# A three-helix minibinder on the acidic face of CbiX

Target, the cobalamin biosynthesis protein CbiX from Campylobacterales (possibly one domain of it): MSKKIAVVLIAHGSKRSESNEEFIRLVKKVKEEDTHFCAVEFAFLELAKPSIEDSIDKLHQMKMDEVYLYPYFLNSGKHVAVDIPKIAREMQLGIEDMKIEVLKHFGESQSIAKIISHDLKSLSFLKLN

Starting binder, a 63-residue minibinder: NLTLEEQPIAITAQLPRMRRAVGEGDRAAAGRAFARLYKVLSKSASQETLDRITREFEEIMAQ

Backbone model:
Amino acid sequence: MSKKIAVVLIAHGSKRSESNEEFIRLVKKVKEEDTHFCAVEFAFLELAKPSIEDSIDKLHQMKMDEVYLYPYFLNSGKHVAVDIPKIAREMQLGIEDMKIEVLKHFGESQSIAKIISHDLKSLSFLKLN
Amino acid sequence: NLTLEEQPIAITAQLPRMRRAVGEGDRAAAGRAFARLYKVLSKSASQETLDRITREFEEIMAQ
């Protein structure tokens, strides 16, 4: 059988539930895309459930072979550079039959400049009939 | 196998998670976390370490 691969999109989390719900809706849209992942989950670093650890536990229960953590952050601050990798390392020490790997964060995507440029091109400057 | 340096790191990462799970009413999650930790540690940890984490887990489950 092929390897069972899952991804967890990670947001900071917010006391403002509307912010968390926007993220959850995005993750559902990502799940609906044509991907090869067995599962596409979400997690929050702080202030909301599930935690990163909760999502890893769930995926381990589901017998995933590999889990990739995708930080949904624009910049590589302390959370991206330190906190999330530390959680991944510590969880990995307690789990031997599932690989946990941290991906480059969303803001490092090669597509970001194209997305921004595309959205800005919707401004119809100087276009005449 | 965990090294002697890695053993306390794994323990200090997992015990608080077990306590949180029990406090949230999810004793099954605590049990799964303990079983995983024990399996990994049993490959290289001393019996003293295994007995200690088992006592810690039993105390967590008794709350």
């Amino acid at each position: 059988m092929s390897k069972k691969i899952a991804v967890v999109l990670i947001a900071h989390g917010s006391k403002r539930s509307e912010s968390n719900e926007e993220f959850i809706r995005l993750v559902k849209k990502v799940k609906e895309e044509d991907t090869h992942f067995c599962a596409v989950e979400f997690a929050f670093l702080e202030l909301a459930k599930p935690s990163i650890e909760d999502s890893i536990d769930k995926l381990h229960q589901m017998k995933m072979d590999e889990v990739y953590l995708y930080p949904y952050f624009l910049n590589s601050g302390k959370h991206v550079a330190v906190d999330i990798p530390k959680i991944a390392r510590e969880m990995q020490l307690g789990i031997e039959d599932m690989k946990i790997e941290v991906l480059k964060h969303f803001g490092e995507s090669q597509s970001i400049a194209k997305i921004i440029s595309h959205d800005l091109k919707s401004l119809s400057f100087l276009k005449l009939n | 196998n965990l090294t002697l340096e890695e053993q306390p790191i794994a323990i200090t990462a997992q015990l608080p998670r077990m306590r949180r799970a029990v406090g949230e009413g999810d004793r099954a999650a605590a049990g799964r976390a303990f079983a995983r930790l024990y399996k990994v540690l049993s490959k290289s940890a001393s019996q003293e370490t295994l007995d200690r984490i088992t006592r810690e887990f039993e105390e967590i489950m008794a709350q």

Every structure and every verdict on binding below is a computer prediction; none of it comes from a laboratory measurement.

## The site and the starting interface

The site on CbiX is strongly acidic. Glu53, Asp54 and Asp57 lie on one target helix, with His60 and Gln61 further along it. Glu90 and Leu93 belong to a second helix that ends at Gly94, and Ile95 and Glu96 follow in a loop. Lys49, in another loop, is a rare positive charge here.

The starting binder meets this surface with its first two helices and the loop before them. At one end, binder residues Leu2, Glu6, Ile9 and Ala10 gather around target Leu93, with Ala13 against Glu90. In the middle, Arg17 forms salt bridges with Asp54 and Asp57 and hydrogen-bonds to the backbone of Glu53, while Glu24 pairs with Lys49. From helix 2, Arg32 and Arg36 both reach Asp57, and also hydrogen-bond to Gln61 and His60 respectively. Lys39 and Lys43 pair with Glu96, which Val40 also touches.

This starting binder is the first incumbent. Each design below is built on the incumbent of the moment and compared with it.

## The arginines facing Asp54 and Asp57

One design puts lysine in place of Arg17 and glutamate in place of Arg36. The pair is predicted to be deleterious, so the incumbent stays. Both arginines pair with Asp57 in the incumbent. Lysine keeps the positive charge at 17, but glutamate reverses it at 36, and a likely problem is repulsion between Glu36 and Asp57. The model does not place this variant reliably, so its new contacts cannot be read.

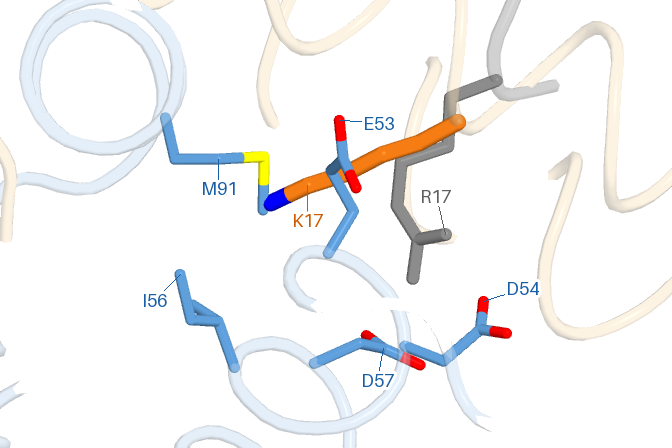
Close-up of lysine in place of Arg17, laid onto the earlier design's pose, with the old side chain gray, the new one orange, and target residues Glu53, Asp54, Ile56, Asp57 and Met91 blue. Each close-up shows one of several predicted models, with close polar atoms joined by dashes; the text counts only contacts that most of the models share.

The next design combines three mutations: serine in place of Ala13, isoleucine in place of Arg17, and glutamate in place of Arg36. It is disfavored by the calculation and is not carried forward. Ala13 sits against Glu90, and the two arginines hold the acidic helix as before. Glu36 again brings a negative charge towards Asp57, which may contribute. With three changes at once and no dependable placement, the shares of Ser13 and Ile17 stay unknown.

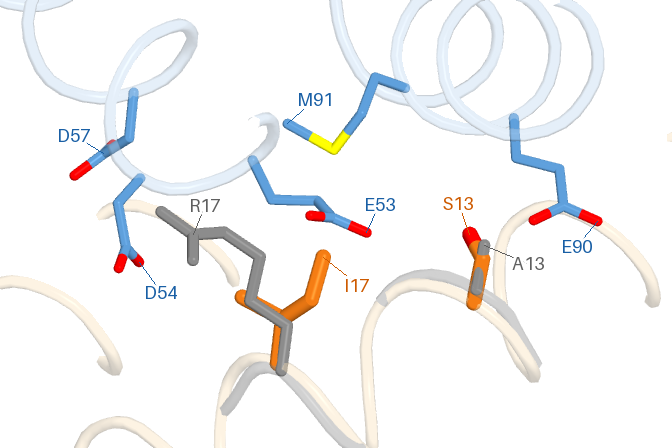
Close-up of isoleucine in place of Arg17 and serine in place of Ala13, laid onto the earlier design's pose, with target residues Glu53, Asp54, Asp57, Glu90 and Met91.

Another design makes three positions aliphatic: valine in place of Ala13, valine in place of Arg20, and isoleucine in place of Arg36. It is expected to be a weaker binder, and the incumbent is unchanged. Arg20 lies near Lys49, a like charge, so losing it might look harmless. Arg36 is different: isoleucine cannot replace its salt bridge with Asp57, a plausible part of the loss. The predicted pose is too uncertain to show what the new side chains do.

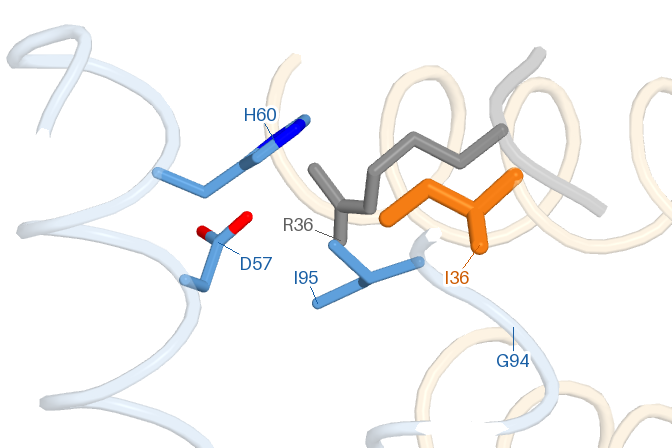
Close-up of isoleucine in place of Arg36, laid onto the earlier design's pose, with target residues Asp57, His60, Gly94 and Ile95.

## The two ends: Leu93 and Glu96

Here glutamine replaces Glu6 and isoleucine replaces Lys43. Together they are predicted to impair binding, and the design is dropped. Glu6 rests against Leu93 at one end of the interface; Lys43 forms a salt bridge with Glu96 at the other. Isoleucine has no charge to offer Glu96, which may explain some of the loss. The two mutations are not separated, and the variant's own contacts are not resolved.

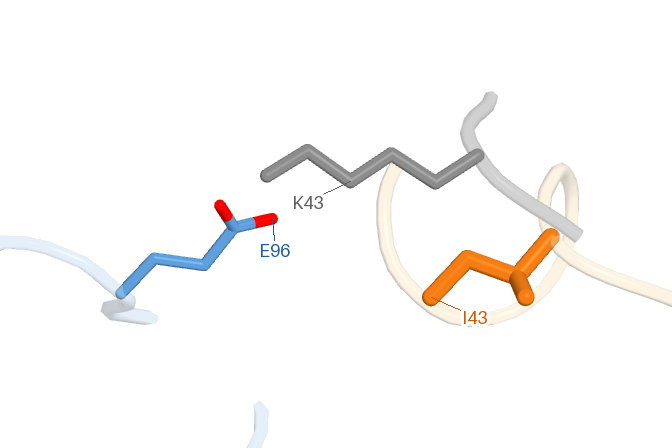
Close-up of isoleucine in place of Lys43, with target residue Glu96.

The following design has glutamate in place of Ile9 and tyrosine in place of Arg17. The calculation ranks it below the incumbent, which therefore stands. Ile9 offers a hydrophobic side chain to Leu93, and a charged glutamate is probably a poor partner there. Tyr17 gives up the positive charge facing Asp54 and Asp57, but whether that matters cannot be told from this pair, whose placement is unreliable.

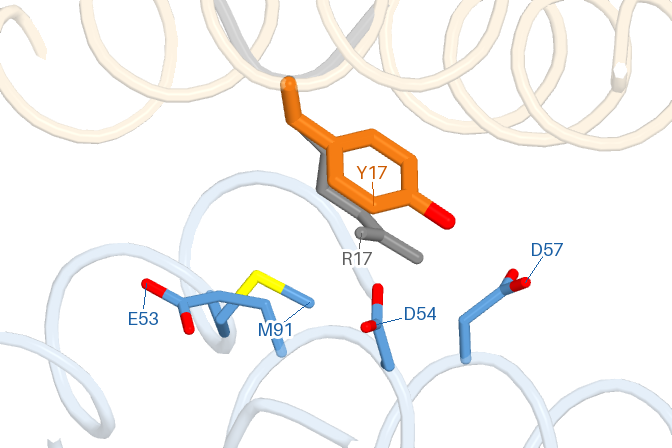
Close-up of tyrosine in place of Arg17, laid onto the earlier design's pose, with target residues Glu53, Asp54, Asp57 and Met91.

Three mutations come next: threonine in place of Arg20, tyrosine in place of Val40, and asparagine in place of Lys43. This combination is predicted to be damaging and goes no further. In the incumbent, Val40 and Lys43 both meet Glu96, while Arg20 sits near Lys49. The design changes size at one position and charge at two others, and without a trustworthy pose the contacts do not say which change matters.

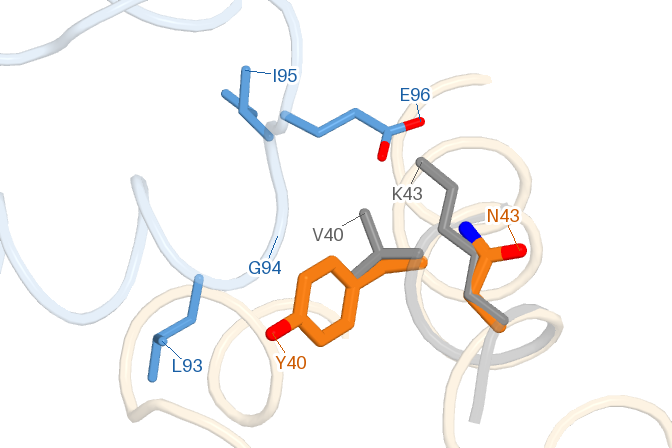
Close-up of tyrosine in place of Val40 and asparagine in place of Lys43, laid onto the earlier design's pose, with target residues Leu93, Gly94, Ile95 and Glu96.

A single mutation then tests asparagine in place of Val40. It too is predicted to be deleterious, and the incumbent keeps its valine. Because nothing else changes, the loss belongs to this position. Val40 lies against Glu96, and exchanging its hydrophobic side chain for a polar one is the likely cost, though the variant's contacts remain unclear.

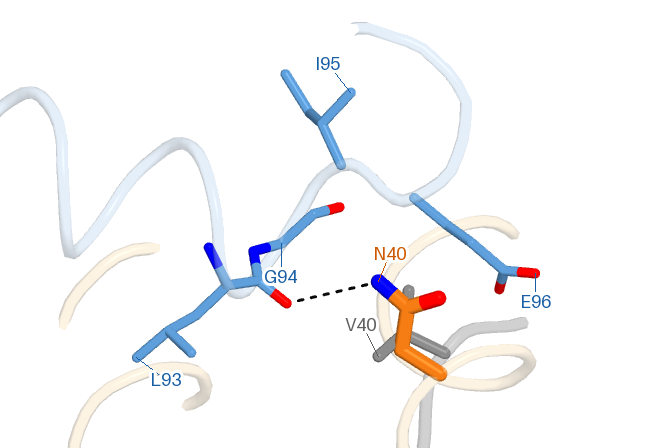
Close-up of asparagine in place of Val40, with target residues Leu93, Gly94, Ile95 and Glu96.

At the other end, tyrosine in place of Leu2 is also tried alone. It is expected to be a weaker binder, so Leu2 is retained. Leu2 sits in the loop before helix 1 and rests on Leu93. Tyrosine is larger and more polar, and may suit that contact less well; the model does not settle on a clear alternative.

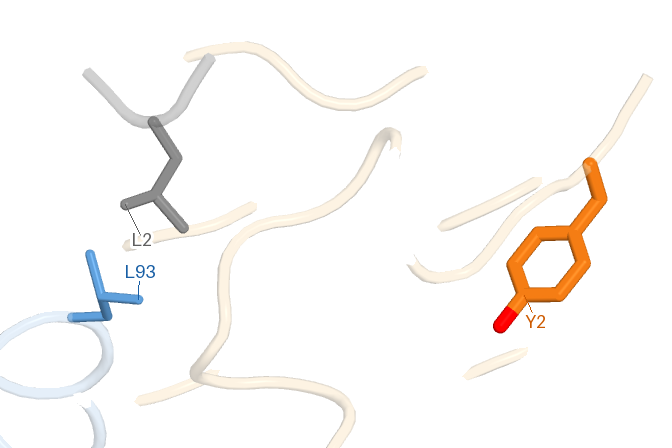
Close-up of tyrosine in place of Leu2, laid onto the earlier design's pose, with target residue Leu93.

## Helix 1 along Glu53, and its Leu93 end

Tyrosine in place of Arg17 returns, now with Ile9 intact and with asparagine in place of Asp51 on helix 3. This design is predicted to be beneficial and becomes the new incumbent. Tyr17 loses the salt bridges of Arg17 but lies against Glu53 and hydrogen-bonds to Asp54. Nearby, Gln14 gains a hydrogen bond to the backbone of Glu90 and Arg20 a salt bridge with Glu53, while Arg32 loses its hydrogen bond to Gln61.

Tyrosine's mix of aromatic surface and polar group probably suits this spot. Residue 51 has no steady target contact before or after, so its share of the gain is unknown.

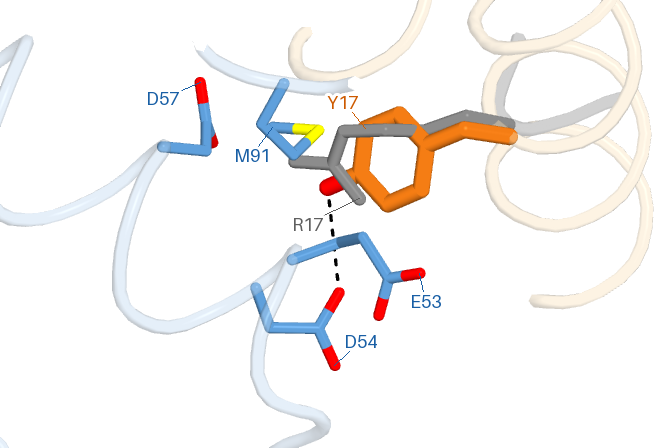
Close-up of tyrosine in place of Arg17, with target residues Glu53, Asp54, Asp57 and Met91.

On this new background, methionine replaces Leu2 and glutamine replaces Arg32. The pair is predicted to be strongly deleterious, and the incumbent holds. Arg32 forms a salt bridge with Asp57 and lies against Gln61; Leu2 rests on Leu93. Neutral glutamine cannot keep the salt bridge, a reasonable suspect, but the two mutations act together and the new pose is not dependable.

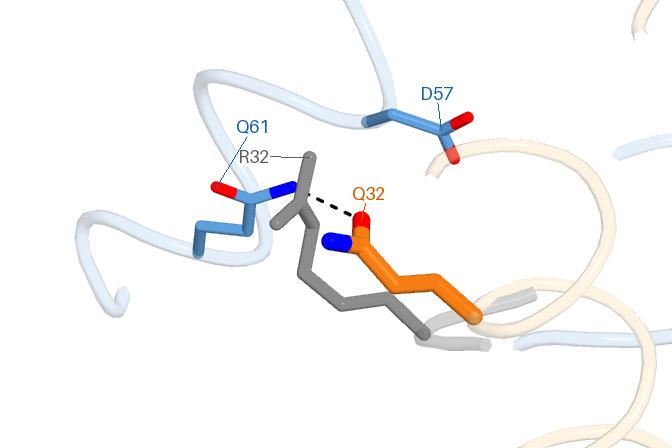
Close-up of glutamine in place of Arg32, with target residues Asp57 and Gln61.

Valine in place of Ile9 is a smaller step. It is predicted to be neutral, and the incumbent keeps isoleucine. Both side chains are hydrophobic and both rest on Leu93, so the result makes sense: the contact appears to tolerate the loss of a little bulk.

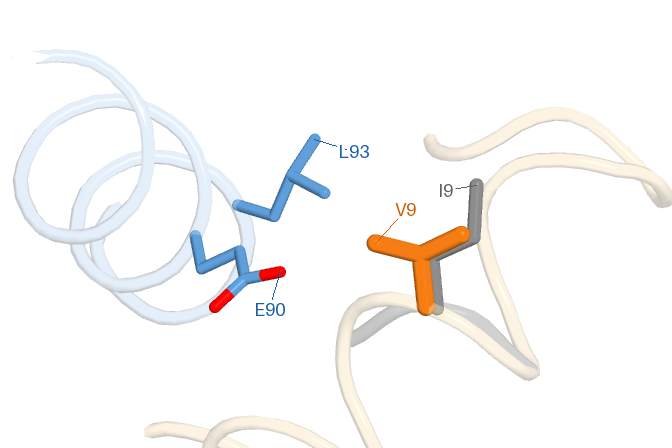
Close-up of valine in place of Ile9, with target residues Glu90 and Leu93.

Methionine in place of Leu2 is now tested without any partner. By itself it is predicted to impair binding, and it is not kept. Met2 has no steady contact with the target, Glu6 and Ala10 also lose Leu93, and Gln14 loses its hydrogen bond to the backbone of Glu90. Tyr17 gains contact with Asp54 and Arg36 with Gly94, but this does not seem to compensate. Although methionine is hydrophobic too, leucine appears to anchor this end better.

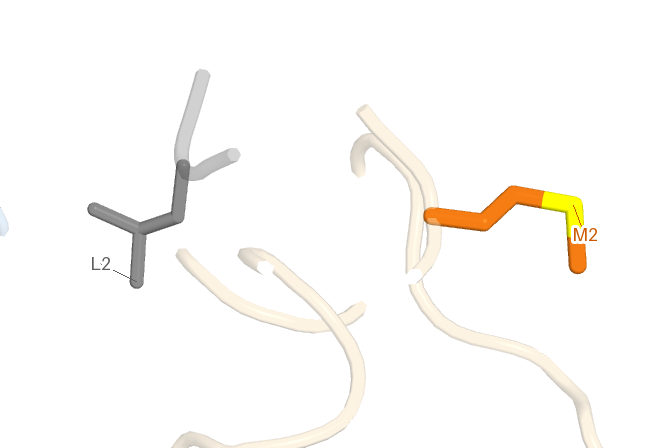
Close-up of methionine in place of Leu2, with the old binder laid onto the new pose and no target residue close enough to be drawn.

## Helix 2, from Glu96 to Asp54

Histidine in place of Lys43 is a single mutation at the Glu96 end. It is favored by the calculation and becomes the incumbent. The salt bridge between Lys43 and Glu96 gives way to a hydrogen bond from His43, and Gln14 on helix 1 now also touches Gly94. Giving up a salt bridge would not obviously help, so the contacts leave this gain largely unexplained.

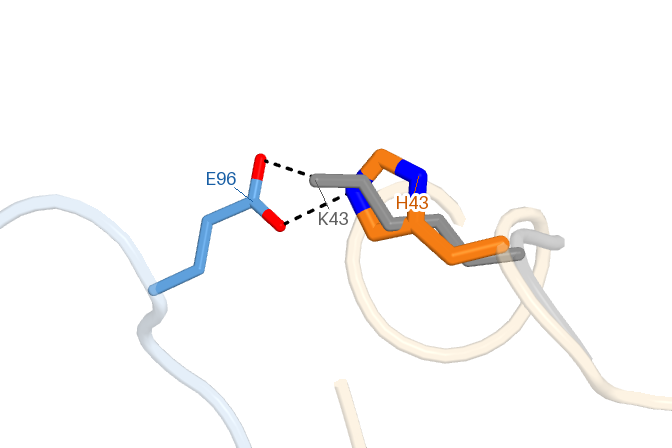
Close-up of histidine in place of Lys43, with target residue Glu96.

A more hydrophobic set follows: valine in place of Leu2, leucine in place of Glu6, and tryptophan in place of Leu37. The calculation disfavors it strongly, and the incumbent remains. Leu2 and Leu37 make only marginal contact with Leu93 and Gly94 respectively, whereas Glu6 rests on Leu93. Tryptophan is much bulkier than leucine and may be hard to fit beside Gly94, but nothing separates the three changes and the pose is unsettled.

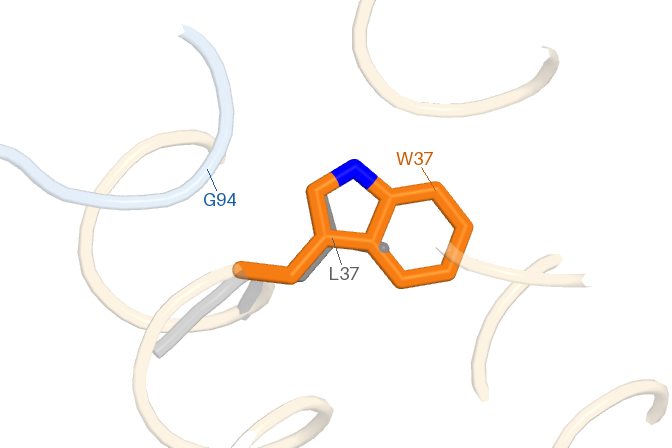
Close-up of tryptophan in place of Leu37, laid onto the earlier design's pose, with target residue Gly94.

Near the start of helix 2, lysine takes the place of Ala29. This single mutation is predicted to be advantageous and is carried forward. Ala29 only grazes Asp57, while Lys29 forms a salt bridge with Asp54. A positive charge added opposite an acidic patch is a sensible source for the gain.

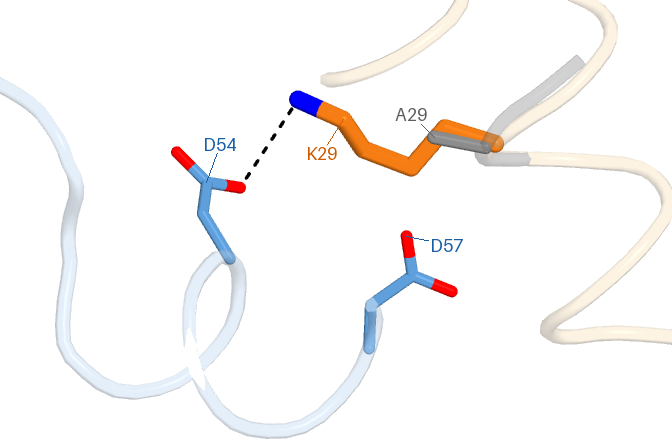
Close-up of lysine in place of Ala29, with target residues Asp54 and Asp57.

The next design places lysine at Pro16, serine at Ala21, and lysine at His43, the last restoring the original residue. It is expected to be a much stronger binder and becomes the incumbent. Lys43 regains its salt bridge with Glu96, while residues 16 and 21 have no steady target contact before or after. The contacts do not account for so large a gain, and no single mutation can claim it.

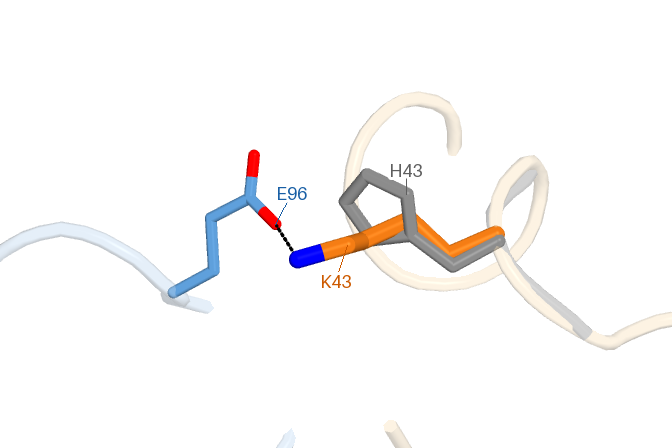
Close-up of lysine in place of His43, with target residue Glu96.

## Helix 1 at Gly23, and the charged centre

Alanine in place of Gly23 adds one small side chain to helix 1. The effect is predicted to be neutral, and the incumbent keeps glycine. Neither residue makes steady contact with the target, which fits the absence of a clear change.

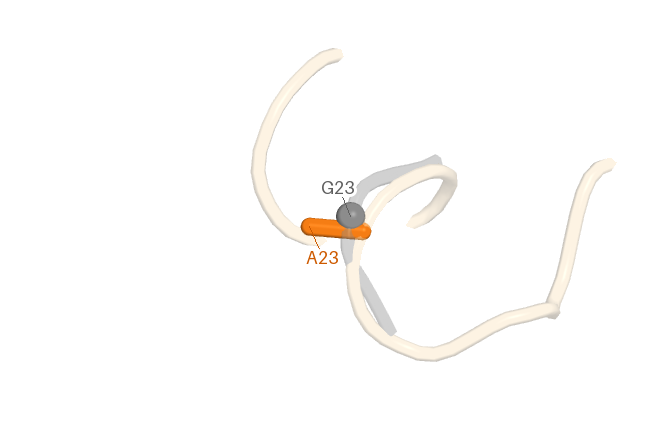
Close-up of alanine in place of Gly23, with no target residue close enough to be drawn.

Another design combines methionine in place of Leu2, valine in place of Arg20, and lysine in place of Arg32. It is predicted to be severely damaging, so the incumbent survives. Arg20 now hydrogen-bonds to Ser51 and pairs with Glu53, and valine can do neither. Lys32 keeps its charge, and Met2 is already unfavorable alone on an earlier background. How the loss divides among the three is unknown, and no reliable pose helps.

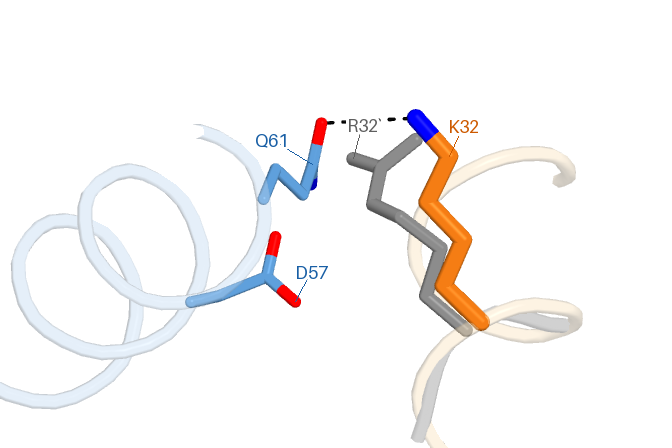
Close-up of lysine in place of Arg32, with target residues Asp57 and Gln61.

## The final complex

The best design overall is the incumbent carrying Lys16, Tyr17, Ser21, Lys29 and Asn51, with Lys43 as at the start. It is predicted to be a much stronger binder than the starting design, and its modelled interface is confident.

Final binder: NLTLEEQPIAITAQLKYMRRSVGEGDRAKAGRAFARLYKVLSKSASQETLNRITREFEEIMAQ

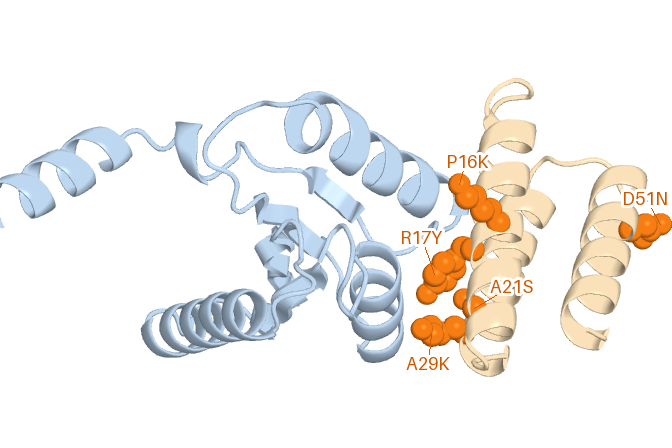
The whole final complex, with the target pale blue, the binder pale orange, and the side chains that differ from the start shown as orange spheres.

## What this target wants from a binder

The predictions favor a hydrophobic anchor at Leu93 and well-placed polar and positive groups across the acidic face. At the anchor, Leu2 is the most exacting position: tyrosine and methionine are each unfavorable alone. Position 9 accepts isoleucine or valine. Glutamate there appears only in a losing pair, but its partner, Tyr17, later belongs to an improved design, which makes the charge at 9 the likelier fault.

In the centre, tyrosine at 17 suits Glu53 and Asp54, and lysine at 29 adds a salt bridge with Asp54, the clearest single gain from charge. Arginines at 20, 32 and 36 pair with Glu53 or Asp57 in the final model. Every design that replaces one of them loses, though always alongside other mutations, so keeping them is prudent rather than proven. A negative charge at 36, facing Asp57, looks especially unwise.

At the Glu96 end, valine at 40 is worth keeping, since asparagine alone is unfavorable. Position 43 works with lysine or histidine, both of which engage Glu96; isoleucine and asparagine appear there only in losing combinations. Lys39 also pairs with Glu96 but is never varied.

Positions without steady target contact deserve modest claims. Gly23 tolerates alanine, while Lys16, Ser21 and Asn51 arrive in improved designs without their own effects being isolated. For the next design, the predictions favor preserving Leu2 and Val40, matching positive side chains to the target's acids, and testing the changes at 16, 21 and 51 one at a time.